Scientist: The target is an acetyltransferase (GNAT) family protein from Pseudomonadota.

Its sequence is: MVIVPLNSRIHDRSGFDCGVKPLNNFLKLTANQLGERDHSRSYVLVDPIQPSQIIGFYTLTMINFQLDNLPLTLQNKHKFVESAGLISRLAVDKRFQGKRFGSKLLVDALVNLKRAAEIVGFPVVFVDAKEGRADFYSQYGFEPIDQQRLFMTVAAIRKMLSKY

The starting minibinder is: MSEKQKLYRRYYNRKFEVYLEIALEVLAKGNLEEVEEFYSKLDSVKSKWRSVFGKAEDEELLEDIDESFENMKKVFEEQIEELKAEQ

Predicted starting complex, target first:
Amino acid sequence: MVIVPLNSRIHDRSGFDCGVKPLNNFLKLTANQLGERDHSRSYVLVDPIQPSQIIGFYTLTMINFQLDNLPLTLQNKHKFVESAGLISRLAVDKRFQGKRFGSKLLVDALVNLKRAAEIVGFPVVFVDAKEGRADFYSQYGFEPIDQQRLFMTVAAIRKMLSKY
Amino acid sequence: MSEKQKLYRRYYNRKFEVYLEIALEVLAKGNLEEVEEFYSKLDSVKSKWRSVFGKAEDEELLEDIDESFENMKKVFEEQIEELKAEQ
Repeated sequence: MVIVPLNSRIHDRSGFDCGVKPLNNFLKLTANQLGERDHSRSYVLVDPIQPSQIIGFYTLTMINFQLDNLPLTLQNKHKFVESAGLISRLAVDKRFQGKRFGSKLLVDALVNLKRAAEIVGFPVVFVDAKEGRADFYSQYGFEPIDQQRLFMTVAAIRKMLSKY
Repeated sequence: MSEKQKLYRRYYNRKFEVYLEIALEVLAKGNLEEVEEFYSKLDSVKSKWRSVFGKAEDEELLEDIDESFENMKKVFEEQIEELKAEQ
């Protein structure tokens, strides 16, 4: 099993079904990654023996946020705008659910975001969790900030990844 | 690849990501009239984008535009069929 950037010339997007139509449609409709993408990138989990079959995917992007909006014990009341990593989408095909492939995707995403944060220096990572997926992310140390978004500091991510 | 071509590709990528989010919202709402309205404009939007991005003199970019809009047409056509079958 390997995780690689989405490539529409290799990966069959039309056969993917995670049971969540917006996520299926995103994968079907997202553009080819001609040159460097500025806003978001998608990565797919495949078996090298069947490299066209997408087992699962995740999407990373960068966003801005106000630091004082987090449920941290920061006493600074200045409205600081910071950059953060976002896992905007994460899905596993129905045929492969219940086999911990979602965990493999999440850990891969967090390793990449930790490495990016070590170079650029952003303090937090967000994940968007829809349709009752919050419990999955909470077991890794993500904490809710609203109905559909959770966060984790890069320091907490580094500590969590040191156990693997 | 020229600096001009790099800038046009960055512009296209951002513009398409915004357009895709709008398309995904229309599909998620699932209102037949709104889906048909969006679908009916796809060819004209594609033509306008080909005119703008054709200035990059970048055939690979134009191929990506064509493929992206063809994929979008297919997804919208499928949803229109589904919504009509539910009536």

Every structure and every effect on binding discussed here is computed rather than measured.

What happens with E17P/L20F, in the binder's first helix?

Colleague: That variant ranks far worse than the start. Binder E17 originally forms a salt bridge with target R37, rests against H39 and hydrogen-bonds to S40, while binder L20 lies on target F26, L29 and T30. After the swaps, no reliable binding pose emerges. Proline removes the charge and tends to break helices, which makes it a suspect, but this variant cannot separate the two changes.

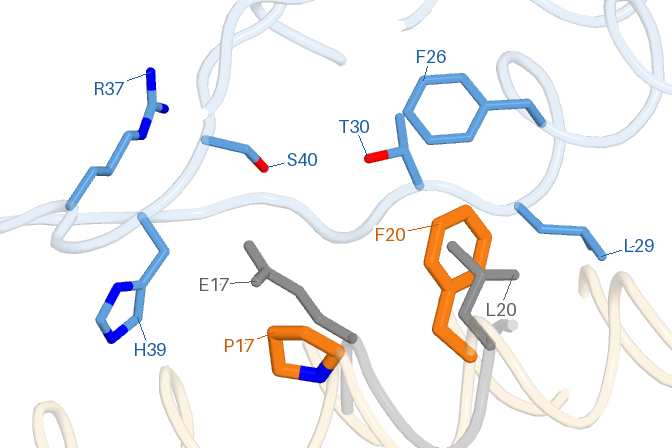
E17P/L20F near target F26, L29, T30, R37, H39 and S40, with old side chains gray, new ones orange and target residues blue. Each close-up shows one of several predicted models, with close polar atoms joined by dashes; the text follows the consensus of the predictions, so the two can differ.

Scientist: And L20F alone?

Colleague: It ranks about level with the start, which remains the parent sequence. Phenylalanine covers the same target residues as leucine, F26, L29 and T30, while some polar contacts elsewhere are traded for others. The patch apparently accepts either hydrophobic side chain, pointing to proline as the likely problem in the previous pair.

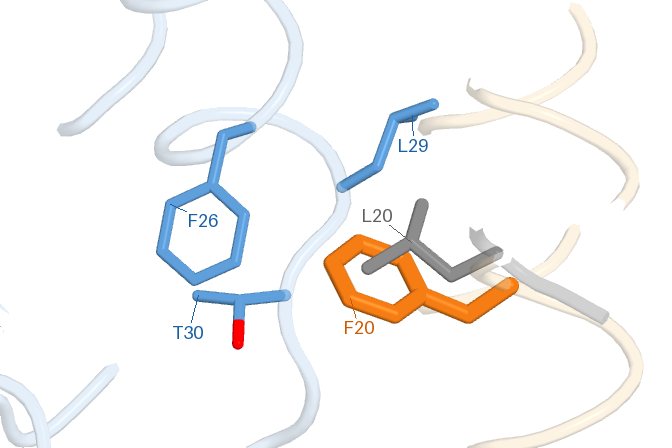
L20F beside target F26, L29 and T30.

Scientist: How does F16R/N71D fare?

Colleague: It comes out ahead in the prediction and becomes the parent sequence. In helix 1, binder F16 lies against target T30 and A31; arginine keeps the A31 contact and hydrogen-bonds to the backbone of target N32. In helix 3, binder N71 only grazes target R13, K28 and L29, whereas aspartate forms a salt bridge with R13. Either new polar contact could help, even though the binder loses its salt bridges to target R37 and D38.

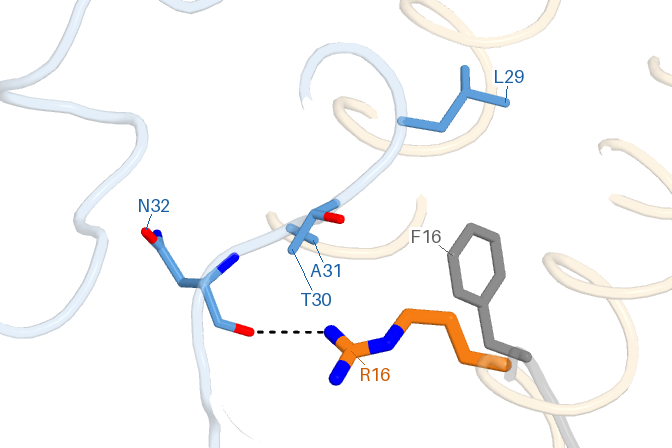
F16R with target L29, T30, A31 and N32.

Scientist: What does L24Y do?

Colleague: It underperforms by a wide margin in silico. Binder L24, in helix 1, nestles against target N25, F26 and L29. With tyrosine there, the binder cannot be placed with confidence. My inference is that the larger ring and its hydroxyl fit poorly where a compact, nonpolar leucine sits.

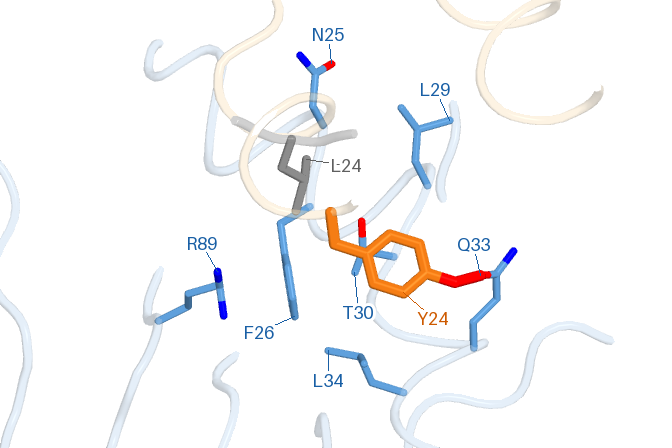
L24Y among target residues including N25, F26, L29 and R89.

Scientist: What about L24R at the same position?

Colleague: This also ranks far worse. Leucine's contacts with target N25, F26 and L29 give way to an uncertain pose. Arginine is flexible, but its charge is costly to shield from water, which probably suits this largely hydrophobic spot badly.

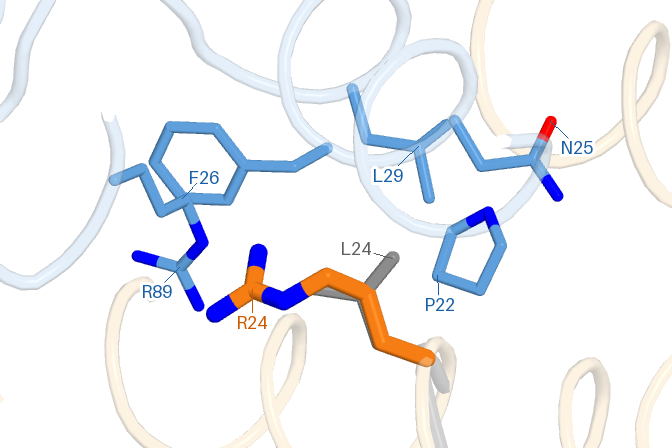
L24R laid onto the parent's pose, with target P22, N25, F26, L29 and R89.

Scientist: In helix 3, how does E63Y/S68D compare?

Colleague: It comes out behind the parent sequence. Binder E63 forms a salt bridge with target R9, which tyrosine merely brushes. Binder position 68 hardly reaches target A31 as either serine or aspartate. Binder D64 picks up a bridge to target R9, but binder Y12 and N13 lose their contacts with target L34. Those losses or the missing glutamate could matter, and neither swap can be blamed alone.

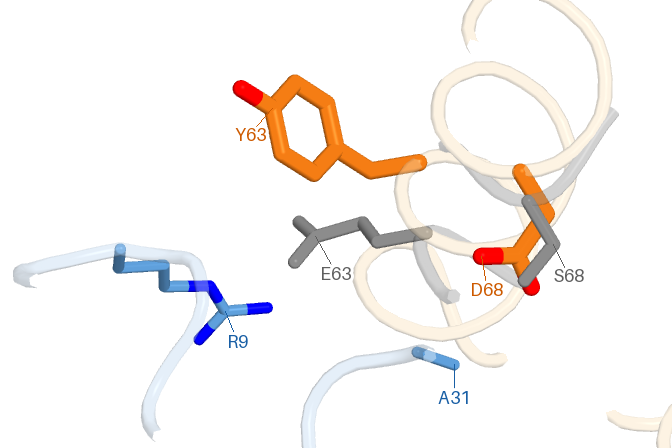
E63Y/S68D with target R9 and A31.

Scientist: What is the result for M72F?

Colleague: It outperforms the parent sequence in silico and is carried forward. Methionine and phenylalanine at this helix 3 position both lean on target L29, and binder L24 now loses its contact with that residue. A rigid aromatic ring may cover the leucine better than a flexible methionine does, though the contacts alone don't explain the gain.

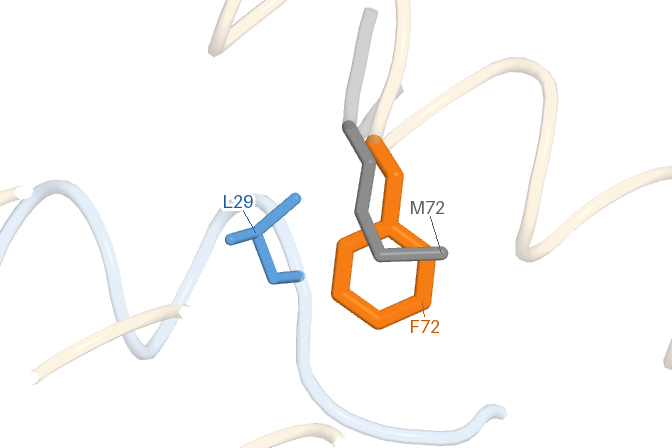
M72F next to target L29.

Scientist: And L20S/E60L?

Colleague: That pair ranks far worse. In the parent sequence, binder L20 covers target F26, L29 and T30, and binder E60, in helix 3, touches target L34. The variant has no dependable pose. A small, polar serine would plausibly leave the hydrophobic patch uncovered, but the swap at 60 may contribute too.

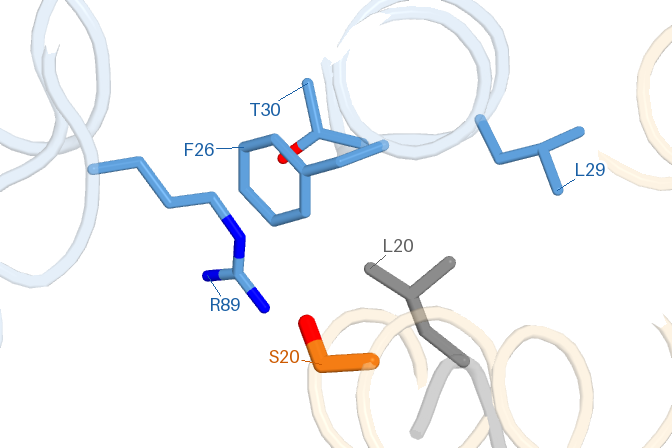
L20S superimposed on the parent's pose, with target F26, L29, T30 and R89.

Scientist: How about R16N/V75L?

Colleague: It falls far behind in the prediction. In the current parent sequence, binder R16 hydrogen-bonds to the backbone of target L29 and contacts A31, while binder V75, in helix 3, sits against target K28 and L29. The variant's placement is too uncertain to read new contacts. Asparagine may be too short to reach that backbone, or leucine too bulky for valine's space.

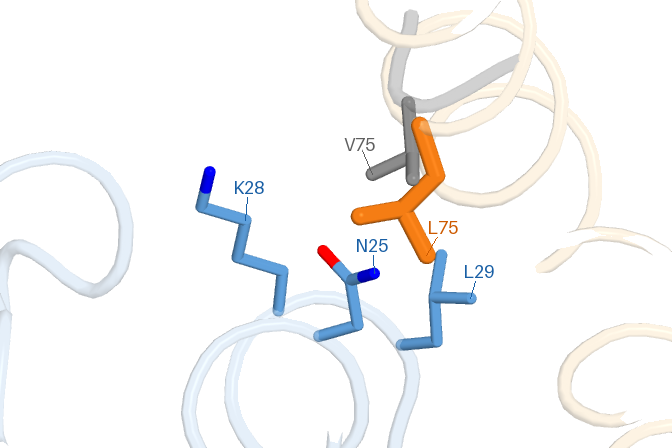
V75L laid onto the parent's pose, near target N25, K28 and L29.

Scientist: What comes of L24E?

Colleague: It underperforms heavily in silico. Binder L24 now rests on target N25 and F26, and glutamate leaves the complex without a convincing arrangement. Since both charges fare badly here, the likely issue is losing a fitted nonpolar side chain, whatever the sign of the charge.

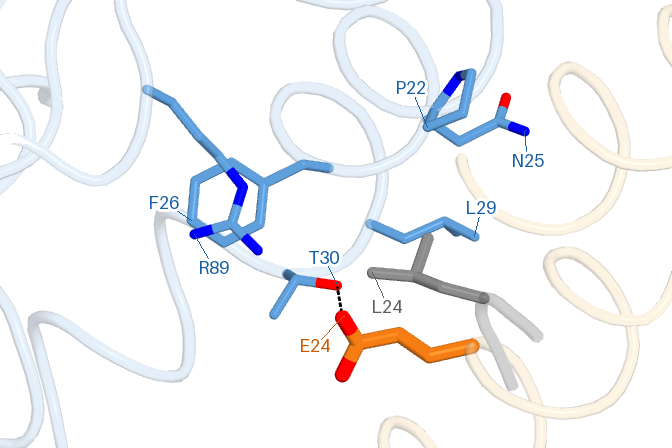
L24E with target P22, N25, F26, L29, T30 and R89.

Scientist: And L24Y, now that the binder carries F72?

Colleague: Again it ranks far worse. Leucine packs against target N25 and F26, but the variant has no trustworthy pose, so binder F72 does not make tyrosine acceptable. Size and shape seem to matter here as well as polarity, and binder L24 stays.

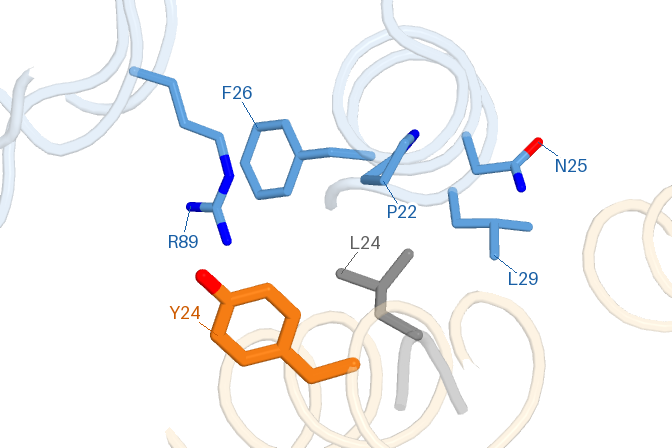
L24Y overlaid on the parent's pose, with target P22, N25, F26, L29 and R89.

Scientist: How does D64A/Q79E do?

Colleague: It ranks better, and both helix 3 swaps enter the parent sequence. Alanine keeps the contact that binder D64 makes with target L34, offering a nonpolar, helix-favoring neighbor to that leucine. Binder Q79 only skims target K21 and N25, whereas glutamate forms a salt bridge with K21. Binder N13 and L27 also gain contacts with target Q33 and N25, respectively, while binder R16 leaves target A31. Both swaps make chemical sense, but their shares are unknown.

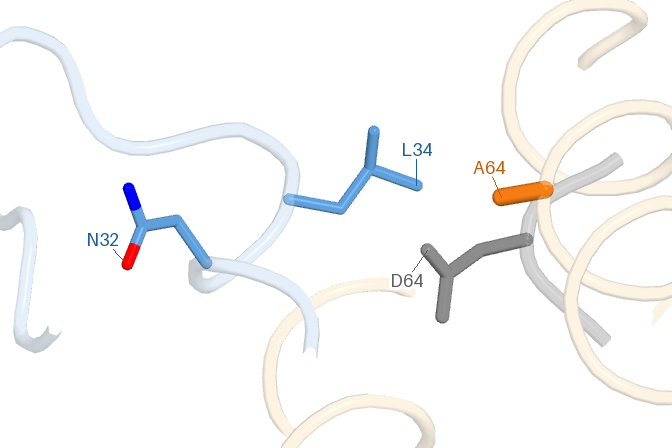
D64A beside target N32 and L34.

Scientist: What happens with D71W?

Colleague: The variant comes out far behind. Binder D71 pairs with target R13, and with tryptophan the prediction settles on no clear pose. The swap removes the negative partner for that arginine and adds a large ring, either of which could disrupt the fit.

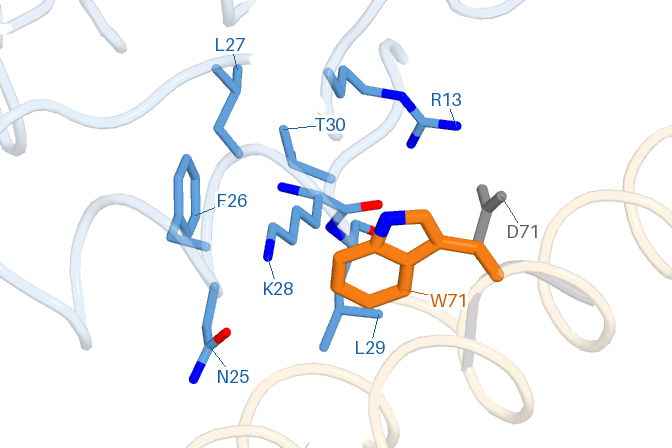
D71W laid onto the parent's pose, with target R13 and N25 through T30.

Scientist: And Y12W/L20G, in helix 1?

Colleague: It ranks far worse. Binder Y12 lies against target L34, while tryptophan makes only glancing contact with N32 and L34. Glycine at binder position 20 keeps no steady contact, giving up target F26, L29 and T30, and it also tends to loosen helices. That fits a need for hydrophobic bulk at 20, although the loss at 12 may count too.

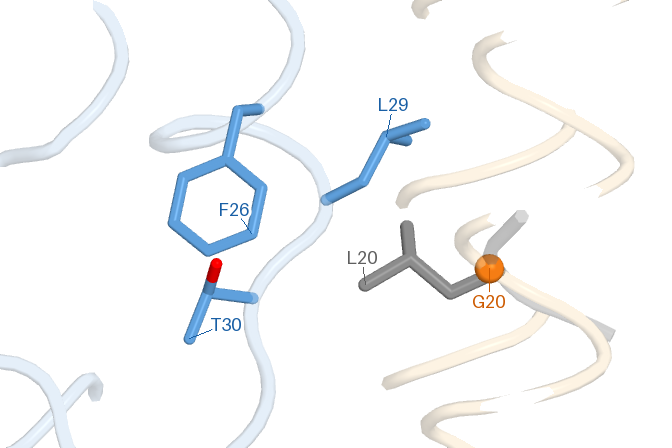
L20G with target F26, L29 and T30.

Scientist: Where does F72L land?

Colleague: It underperforms the parent sequence in silico. Leucine still touches target L29, and binder L24 regains its contact there, but binder L20 loses target T30 and binder E63 loses its bridge to target R9. With both methionine and leucine ranking below phenylalanine, I infer that the broad ring seats this part of the interface better.

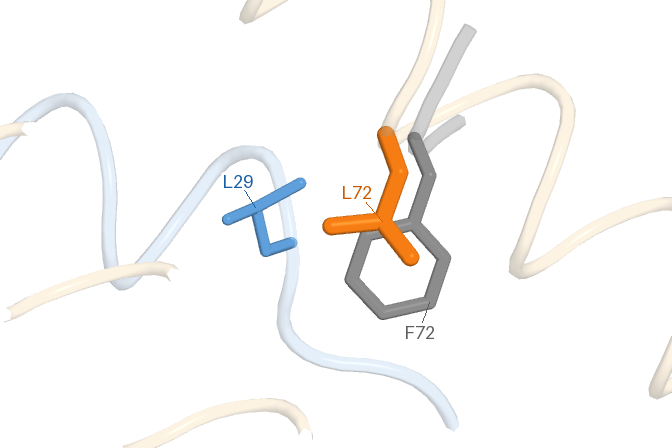
F72L next to target L29.

Scientist: What about R16Y/D71N?

Colleague: It ranks worse. Tyrosine preserves binder R16's hydrogen bond to the backbone of target L29 and adds both packing and a hydrogen bond with target N32. Asparagine at binder position 71, however, trades the salt bridge to target R13 for faint contacts with R13, K28 and L29. Binder E63 also loses its bridge to target R9. The lost charge pairs may outweigh the added contacts, though the swaps aren't separated.

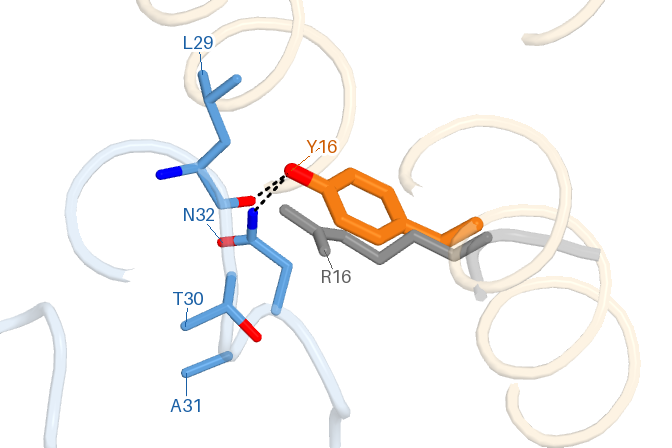
R16Y with target L29, T30, A31 and N32.

Scientist: What does S2T/L20K do?

Colleague: That variant comes out far behind in the prediction. Binder S2 sits in a loop and doesn't consistently touch the target, while binder L20 covers target F26, L29 and T30. With both swaps, the binder's placement becomes unreliable. A charged lysine on that hydrophobic patch is the likelier cause, though it isn't isolated.

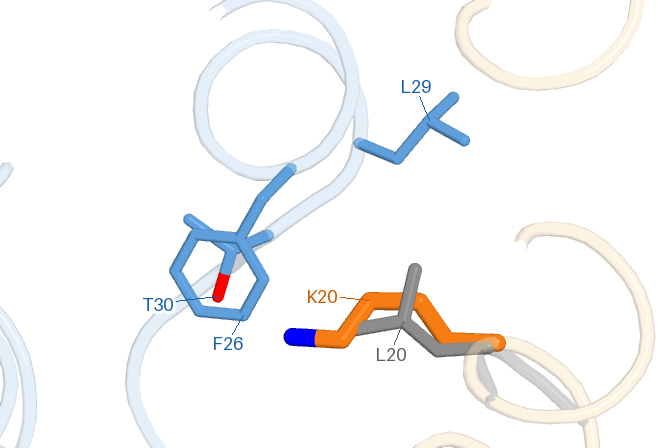
L20K laid onto the parent's pose, with target F26, L29 and T30.

Scientist: How does R9N/Y11R, in the binder's first helix, compare?

Colleague: It comes out roughly even, so the parent sequence is kept. Binder position 9 touches target L34 as either arginine or asparagine, suggesting that its charge isn't essential. Binder position 11 makes no lasting contact with the target before or after.

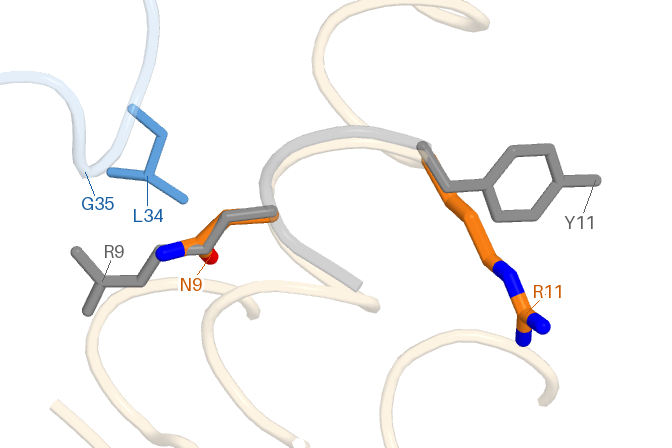
R9N/Y11R near target L34 and G35.

Scientist: Which design is best overall?

Colleague: The best design carries F16R/D64A/N71D/M72F/Q79E. It ranks far better than the start, and its interface is predicted with confidence.

Its sequence is: MSEKQKLYRRYYNRKREVYLEIALEVLAKGNLEEVEEFYSKLDSVKSKWRSVFGKAEDEELLEAIDESFEDFKKVFEEEIEELKAEQ

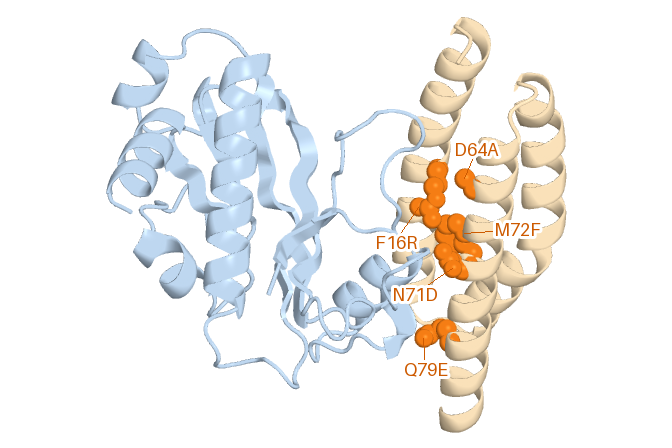
The whole final complex, with the target pale blue, the binder pale orange and side chains that differ from the start as orange spheres.

Scientist: What does this target want from a binder?

Colleague: The predictions favor a hydrophobic center over target F26 and L29. On the binder, that means leucine at 24, leucine or phenylalanine at 20, and phenylalanine at 72, with V75 alongside. Binder Y12, L61 and A64 gather around target L34, while binder N13 and R16 hydrogen-bond to the target's backbone.

Around that center, they favor acidic side chains on helix 3 facing the target's basic residues: binder E63 and E67 with target R9, D71 with R13, E78 with K28, and E79 and E82 with K21. On the binder, they disfavor charge or tyrosine at 24 and tryptophan at 71. With less certainty, because those swaps come in pairs, they also disfavor tiny or polar residues at 20, proline within helix 1, and removing the negative charge at 63 or 71.